A minibinder for a helix-turn-helix conjugative transposon-like domain

The target is a helix-turn-helix conjugative transposon-like domain-containing protein from the Terrabacteria group.

Target sequence, possibly a single domain of that protein: MTYETVVAATHGDPVAAEEVLEHFDSAIDGLCTHAFVDEGGHTEYGVDTQMKTEMQGRLLTAMLHFKP

Starting binder: NKLKNIKSAEEIYKEIEKALKELLKIAAAFQTEDDDKLEKKLKDLKKELKEIEKVIKENIDKDDKEYYLLMAYLIAIQEMNLALLSFVERRKNQ

Here is the predicted structure of the unmutated complex.
């Protein structure tokens, strides 16, 4: 992840925003991987996609609000 | 306090990496640890991340490219921490 990518992401560049998310994707996947109960009542193990989507959204919003 | 002696971007990156490793450890315990204890750990880490923010702002020039990189990494981990804290708080209320 480069300085130029970070600066562009703070200005709302969608390509740069995707690059930031890709950079943190393995960490986000790791944080969101656990056992959870699905809609059918079955215990599933894997990436909790609701949590991942929220985490990605928080990250992008925070980048847009970053003021040095 | 060990954070008082940190002066360089490299040292701050190491502290940020330690914070991410702690966050991953907390997340790995989601199925085996008490929710009140998880919440306390996430709140304690929130305080640690705020101290790292102070160290960046006190020691790294805002015109330096390293400032942007350090702050981007810190912000990302802060938001990951807050998302996990939100998840634990919602689970406690179910």
């Amino acid at each position: 992840m480069t300085y130029e990518t970070v600066v562009a992401a703070t200005h709302g560049d969608p390509v740069a925003a995707e690059e930031v998310l890709e950079h943190f994707d393995s960490a986000i996947d790791g944080l969101c991987t656990h056992a959870f109960v699905d809609e059918g009542g079955h215990t599933e193990y894997g990436v909790d996609t609701q949590m991942k989507t929220e985490m990605q959204g928080r990250l992008l919003t925070a980048m847009l609000h970053f003021k040095p | 306090n060990k954070l008082k002696n940190i002066k360089s971007a490299e040292e701050i990156y190491k502290e940020i990496e330690k914070a991410l490793k702690e966050l991953l450890k907390i997340a790995a315990a989601f199925q085996t640890e008490d929710d009140d204890k998880l919440e306390k750990k996430l709140k304690d880490l929130k305080k640690e991340l705020k101290e790292i923010e102070k160290v960046i702002k006190e020691n790294i020039d805002k015109d330096d490219k390293e400032y942007y990189l350090l702050m981007a990494y810190l912000i990302a981990i802060q938001e990951m921490n807050l998302a996990l804290l939100s998840f634990v708080e919602r689970r406690k209320n179910q």

Every structure and binding outcome here is predicted by computation; none has been measured.

Step 1. The Tyr68→His, Ala72→Gly variant is predicted to keep roughly the affinity of the incumbent, our best design so far. The binder's Tyr68 lies against the target's Tyr3, Phe66 and Pro68, and the smaller histidine gives up Phe66. Glycine, having no side chain, only grazes the target's Val6 and Met63, where alanine rests. Small gains elsewhere may compensate, and we keep the starting design.

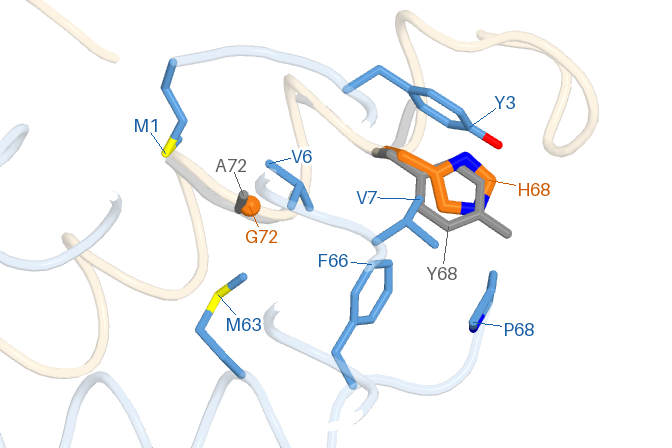
Tyr68→His and Ala72→Gly near the target's Tyr3, Val6, Met63, Phe66 and Pro68, with old side chains gray, new ones orange and target residues blue. Each close-up shows one of several predicted models, with close polar atoms joined by dashes; the text follows the consensus of the predictions, so the two can differ.

Step 2. With Gln31→Asp and Ile75→Leu, predicted affinity is higher than the incumbent's. In a binder loop, Gln31 hardly reaches the target's His34 and Ala35; aspartate settles against both and hydrogen-bonds to the Ala35 backbone. On the binder's third helix, leucine keeps isoleucine's contacts with the target's Ala62 and Phe66 and adds Met63. The binder's Tyr68 also gains a hydrogen bond to the target's Thr10. Either swap could be responsible, and both are carried forward.

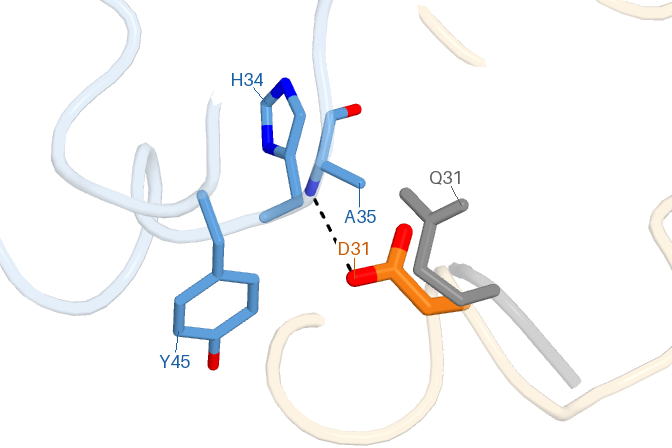
Gln31→Asp beside the target's His34, Ala35 and Tyr45.

Step 3. In the presence of Ala27→Val and Leu82→Met, modelled binding appears diminished. Valine, on the binder's first helix, meets the target's Leu31 just as alanine does, and position 82 stays at the fringe of the target's Arg58. Nearby, the binder's Asp31 loses the target's His34. Perhaps the branched valine nudges this region out of place, but the swapped residues' own contacts don't explain the drop. Neither is kept.

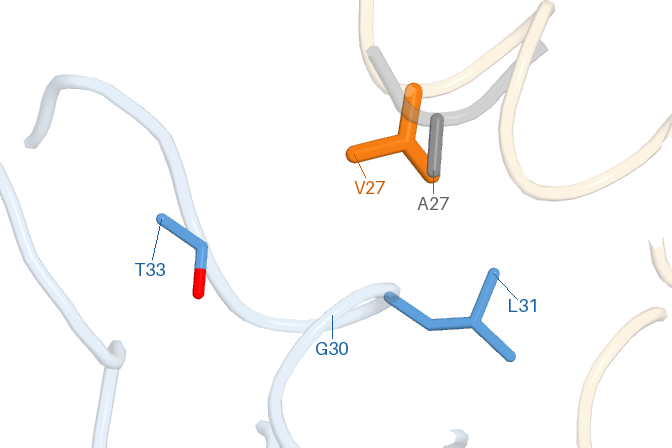
Ala27→Val beside the target's Gly30, Leu31 and Thr33.

Step 4. The Phe30→Glu, Tyr68→Arg variant is expected to lose affinity. Glutamate turns a marginal position into a hydrogen bond with the target's His34. Arginine, however, gives up tyrosine's contacts with the target's Val6 and Phe66 and its bond to Thr10, and the binder's Lys65 loses its salt bridge to the target's Glu4. A charge may sit poorly on this largely nonpolar patch, though we can't separate the swaps. The incumbent stays.

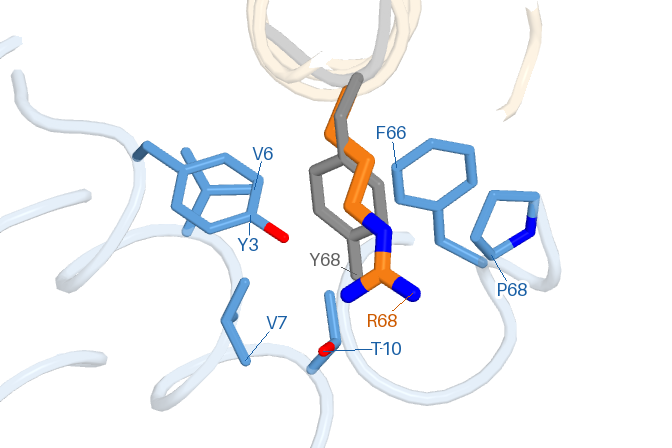
Tyr68→Arg among the target's Tyr3, Val6, Val7, Thr10, Phe66 and Pro68.

Step 5. For Asp31→Pro with Met71→Lys, computed affinity comes out lower than the incumbent's. Proline still touches the target's Ala35, but it loses His34 and cannot supply the hydrogen bond to the Ala35 backbone. Lysine keeps methionine's neighbours, the target's Phe66 and Pro68, while bringing a charge to their greasy surface. Both are plausible costs, and we drop the pair.

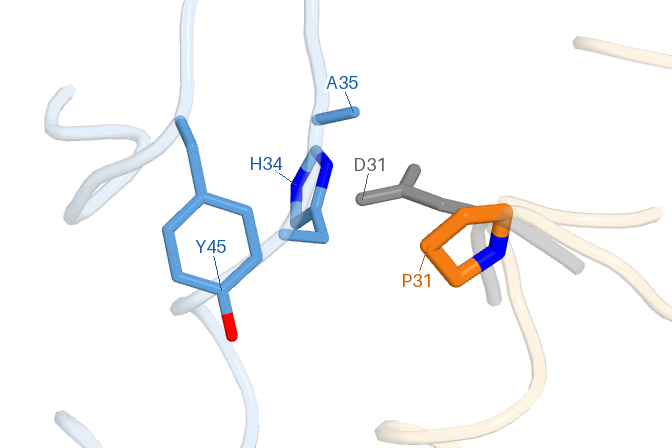
Asp31→Pro beside the target's His34, Ala35 and Tyr45.

Step 6. With Ser86→Asp and Phe87→Tyr, predicted binding appears essentially unaffected. Serine has no lasting partner, whereas aspartate forms a salt bridge with the target's Arg58. Tyrosine keeps phenylalanine's contacts with the target's His34 and Met51 and adds a hydrogen bond to His34. Why no gain? Possibly these polar bonds only repay the cost of displacing water. The incumbent holds.

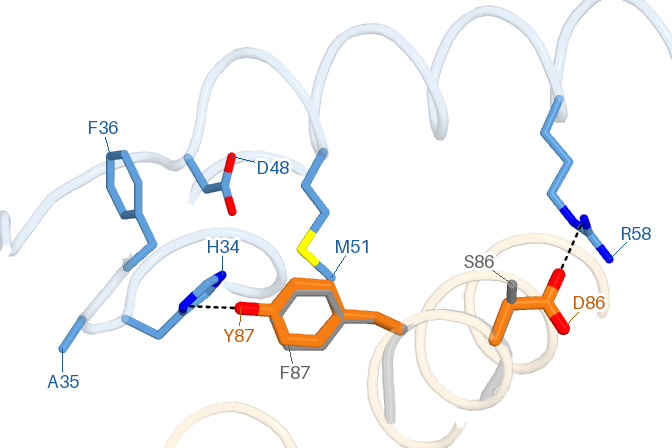
Phe87→Tyr and Ser86→Asp near the target's His34, Met51 and Arg58.

Step 7. The Glu79→Asp, Leu82→Ala variant is predicted to match the incumbent's affinity, more or less. The shorter aspartate preserves the salt bridge to the target's Arg58 and the contact with Ala62, and adds a hydrogen bond to the Leu59 backbone. Alanine, like leucine, merely brushes Arg58. Side-chain length seems to matter little at either position, and we adopt neither swap.

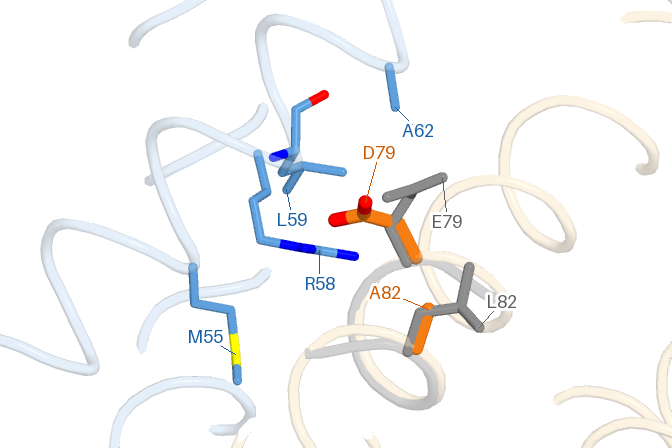
Glu79→Asp and Leu82→Ala near the target's Arg58, Leu59 and Ala62.

Step 8. With Ala72→Phe and Leu75→Met, the predicted affinity exceeds the incumbent's. Alanine touches the target's Val6 and Phe66; the phenyl ring also reaches Met1, Thr10, Val20 and Met63, filling a mostly hydrophobic pocket. Flexible methionine keeps leucine's contacts with the target's Ala62, Met63 and Phe66 and extends to Leu59. Fuller nonpolar packing is the likely reason, though this step cannot divide the credit. Both swaps join Asp31 in the new incumbent.

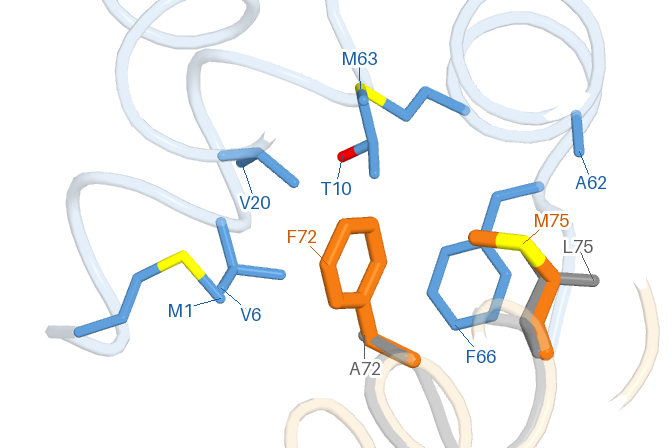
Ala72→Phe and Leu75→Met among the target's Met1, Val6, Val20, Ala62, Met63 and Phe66.

Step 9. In the presence of Leu82→Lys and Phe87→Leu, modelled binding looks about the same. Lysine remains peripheral to the target's Arg58. Leucine at 87 holds the target's Met51 but lets go of His34, and the binder's Glu79 loses its salt bridge to Arg58. Apparently neither lost interaction is essential. We stay with the incumbent.

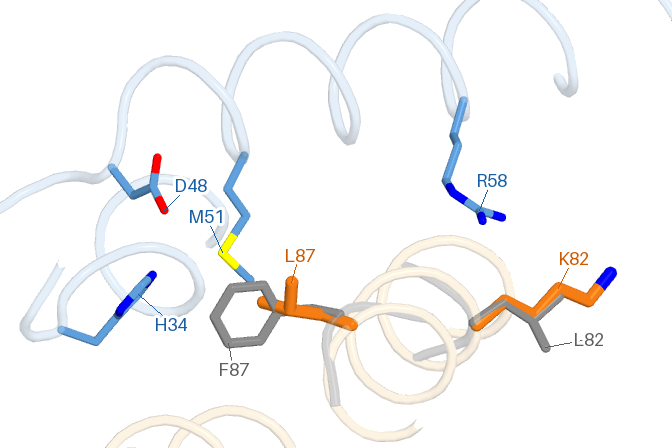
Phe87→Leu and Leu82→Lys near the target's His34, Met51 and Arg58.

Step 10. The Leu23→Tyr, Phe72→Met variant is predicted to lose a great deal of affinity. The binder's Leu23 rests on the target's Leu31, but the bulkier tyrosine only skims that surface, and the binder's Leu20 and Leu24 lose their contacts too. Methionine at 72 keeps the target's Val6, Met63 and Phe66 while losing Met1, Thr10 and Val20. So the first helix loosens and the pocket partly empties at once. We discard both.

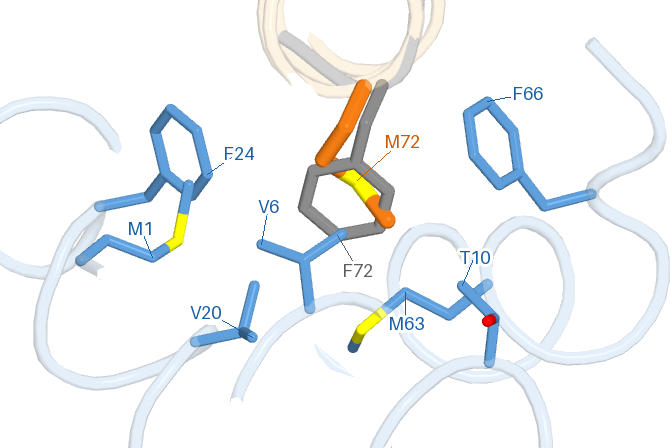
Phe72→Met among the target's Met1, Val6, Thr10, Val20, Met63 and Phe66.

Step 11. With Glu58→Lys and Phe72→Ala, computed affinity is about level with the incumbent's. The binder's position 58, on its second helix, stays clear of the target with either charge. Alanine at 72 retains only the target's Phe66, and the contacts don't explain why that costs so little. It suggests that Tyr23 did most of the damage in step 10, and that Phe72 may not account for step 8. The incumbent remains, with its phenylalanine.

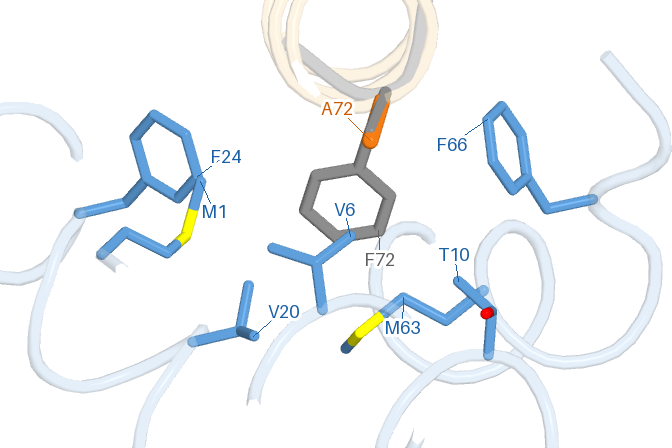
Phe72→Ala among the target's Met1, Val6, Thr10, Val20, Met63 and Phe66.

Step 12. With Leu24→Met and Ala76→Val, predicted binding appears unaffected. Methionine keeps the target's Leu31 and trades Gly30 for Ala27. Valine keeps the target's Phe24 and picks up Leu59, which the binder's Met75 releases. This looks like a reshuffling of similar nonpolar contacts, and we carry neither swap forward.

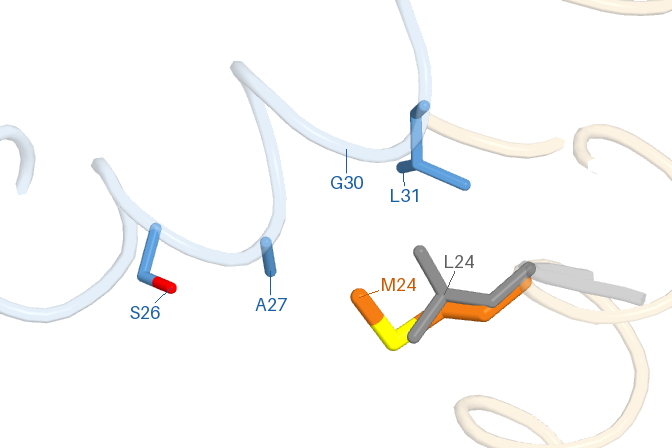
Leu24→Met beside the target's Ala27, Gly30 and Leu31.

Step 13. The Glu48→Asp, Tyr68→Thr variant is expected to retain about the incumbent's affinity. Neither acid at the binder's position 48 engages the target. Threonine touches only the target's Tyr3, abandoning Val6, Val7, Phe66, Pro68 and the hydrogen bond to Thr10. Tyrosine's broad footprint therefore seems dispensable, so lost contacts alone probably don't explain step 4. The incumbent is unchanged.

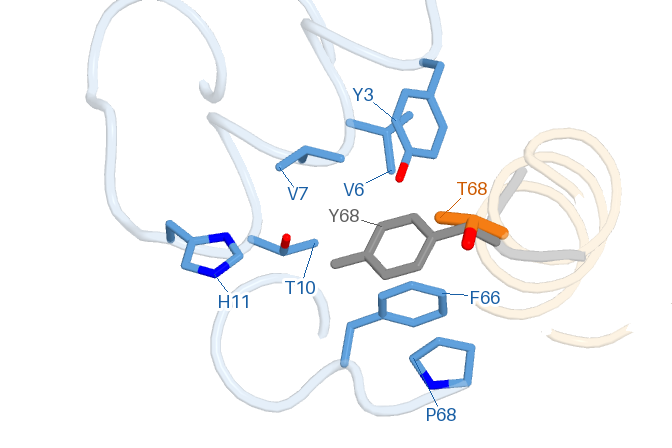
Tyr68→Thr among the target's Tyr3, Val6, Val7, Thr10, Phe66 and Pro68.

Step 14. For Tyr68→Asn with Met75→Ile, predicted affinity falls below the incumbent's. Asparagine keeps only the target's Tyr3 and Pro68. Isoleucine, branched close to its backbone, keeps the target's Phe66 but loses Leu59, Ala62 and Met63. Since threonine at 68 is tolerated with even less contact, suspicion falls on position 75, although this pair can't prove it. We keep the incumbent.

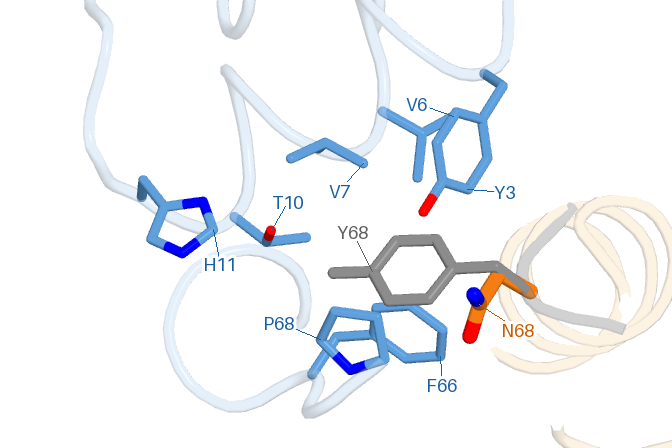
Tyr68→Asn among the target's Tyr3, Val6, Val7, Thr10, Phe66 and Pro68.

Step 15. In the presence of Asp31→Asn and Phe87→Tyr, computed binding appears little changed. Asparagine loses the target's His34 but preserves the hydrogen bond to the Ala35 backbone, while tyrosine again bonds to His34 and rests on Met51. The loop may need a short hydrogen-bonding side chain more than a negative charge. Neither swap is taken up.

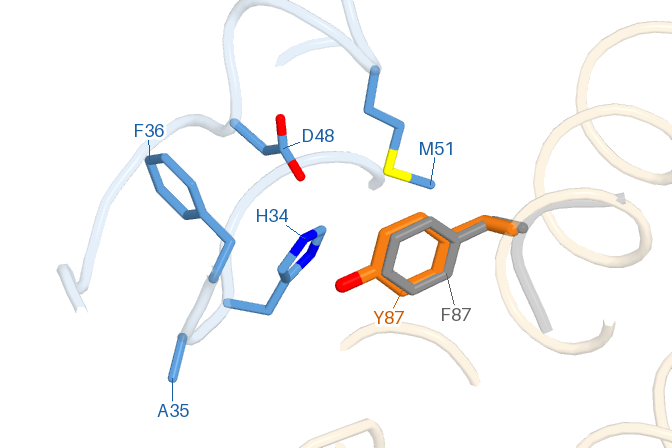
Phe87→Tyr near the target's His34, Ala35 and Met51.

Step 16. The Tyr68→Leu, Met75→Trp variant is predicted to lose affinity. Leucine keeps much of tyrosine's nonpolar footprint but loses the target's Val7 and the bond to Thr10. Tryptophan meets the same target residues as methionine: Leu59, Ala62, Met63 and Phe66. Given the tolerance for threonine at 68, the contacts offer no clear explanation; the large, rigid indole may simply fit less comfortably. The incumbent stands.

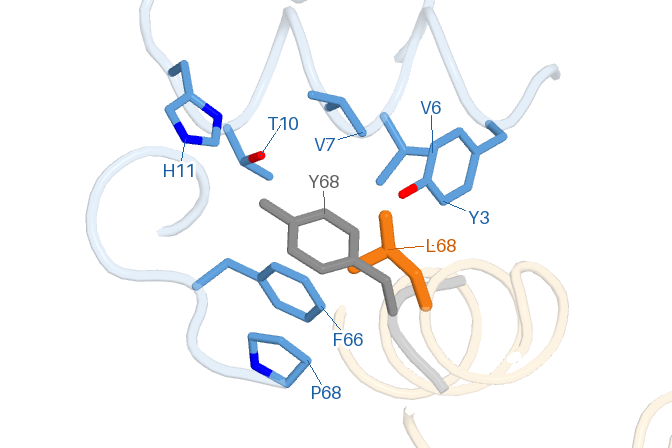
Tyr68→Leu among the target's Tyr3, Val6, Val7, Thr10, Phe66 and Pro68.

Step 17. With Ala27→Gln and Glu79→Ile, modelled affinity is much the same as the incumbent's. Glutamine keeps the target's Leu31 and adds hydrogen bonds to the backbone at Gly30 and Thr33, so position 27 has room for more than alanine. Isoleucine gives up the salt bridge to the target's Arg58, lying against Arg58, Leu59 and Ala62 instead. Gains and losses may cancel, and we adopt neither.

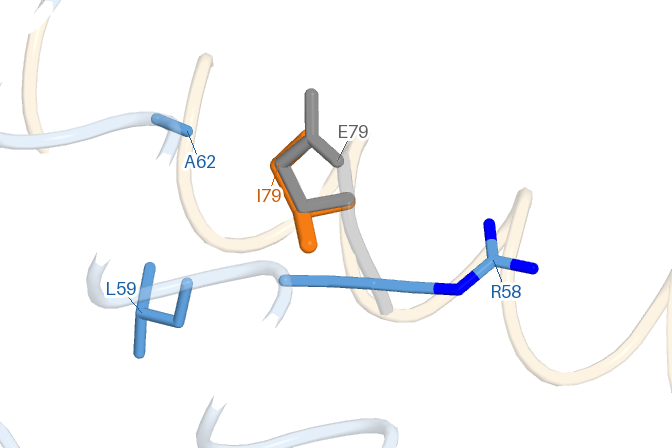
Glu79→Ile beside the target's Arg58, Leu59 and Ala62.

Step 18. With Leu24→Glu and Asp31→Asn, predicted binding appears largely unaffected. Glutamate loses the target's Gly30 but still touches Leu31, presumably through its nonpolar stem. Asparagine sheds aspartate's packing against the target's His34 and Ala35, yet again holds the hydrogen bond to the Ala35 backbone. That fits the idea that this bond is the loop's useful feature. The incumbent stays.

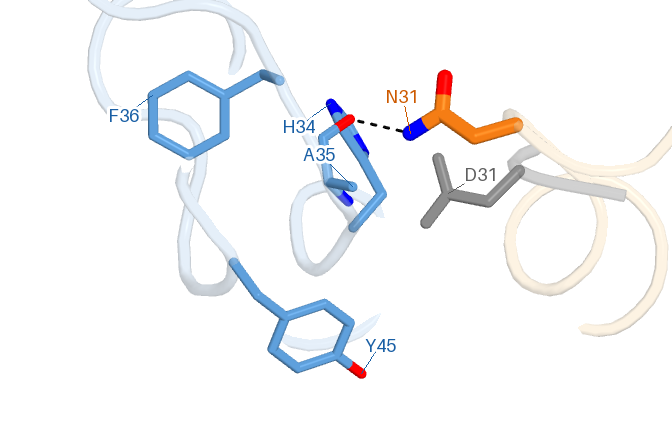
Asp31→Asn beside the target's His34, Ala35 and Tyr45.

The best design overall is the one from step 8, which differs from the start by Gln31→Asp, Ala72→Phe and Ile75→Met. It is predicted to bind far better than the start, and its interface is modelled with confidence.

Final binder: NKLKNIKSAEEIYKEIEKALKELLKIAAAFDTEDDDKLEKKLKDLKKELKEIEKVIKENIDKDDKEYYLLMFYLMAIQEMNLALLSFVERRKNQ

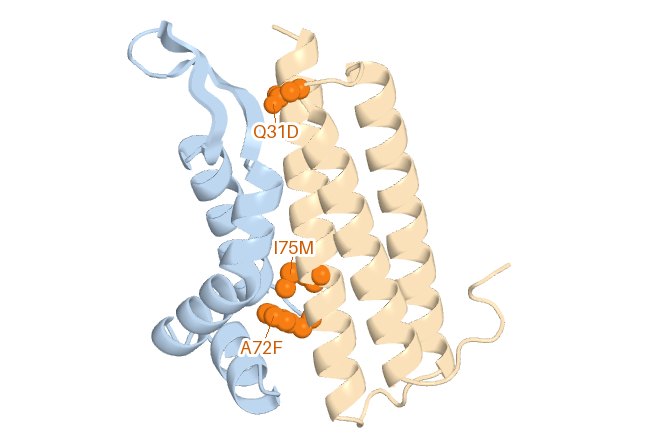
The whole final complex, with the target pale blue, the binder pale orange and the side chains that differ from the start as orange spheres.

So what does this target want? The predictions favor a largely hydrophobic face on the binder's third helix. Met75 lies against the target's Leu59, Ala62, Met63 and Phe66, and Phe72 fills the adjoining pocket, although alanine is tolerated there. Tyr68 and Met71 cover the target's Phe66 and Pro68. The binder's Tyr73, Met80 and Leu84 continue the interface across the target's Phe24, Leu31 and Met55, but are never varied here.

On the binder's first helix, the predictions favor keeping Leu23 against the target's Leu31. In the following loop they favor aspartate or asparagine at 31, bonded to the target's Ala35 backbone. Binder positions 24, 79, 82 and 87 accept varied side chains, and extra polar bonds to the target's Arg58 or His34 bring no clear predicted gain.

Above all, the predictions argue against tyrosine at binder position 23. They also caution against isoleucine or tryptophan at 75, proline at 31, valine at 27 and a positive charge at 68 or 71. Each of these comes paired with another swap, so each warning remains an inference.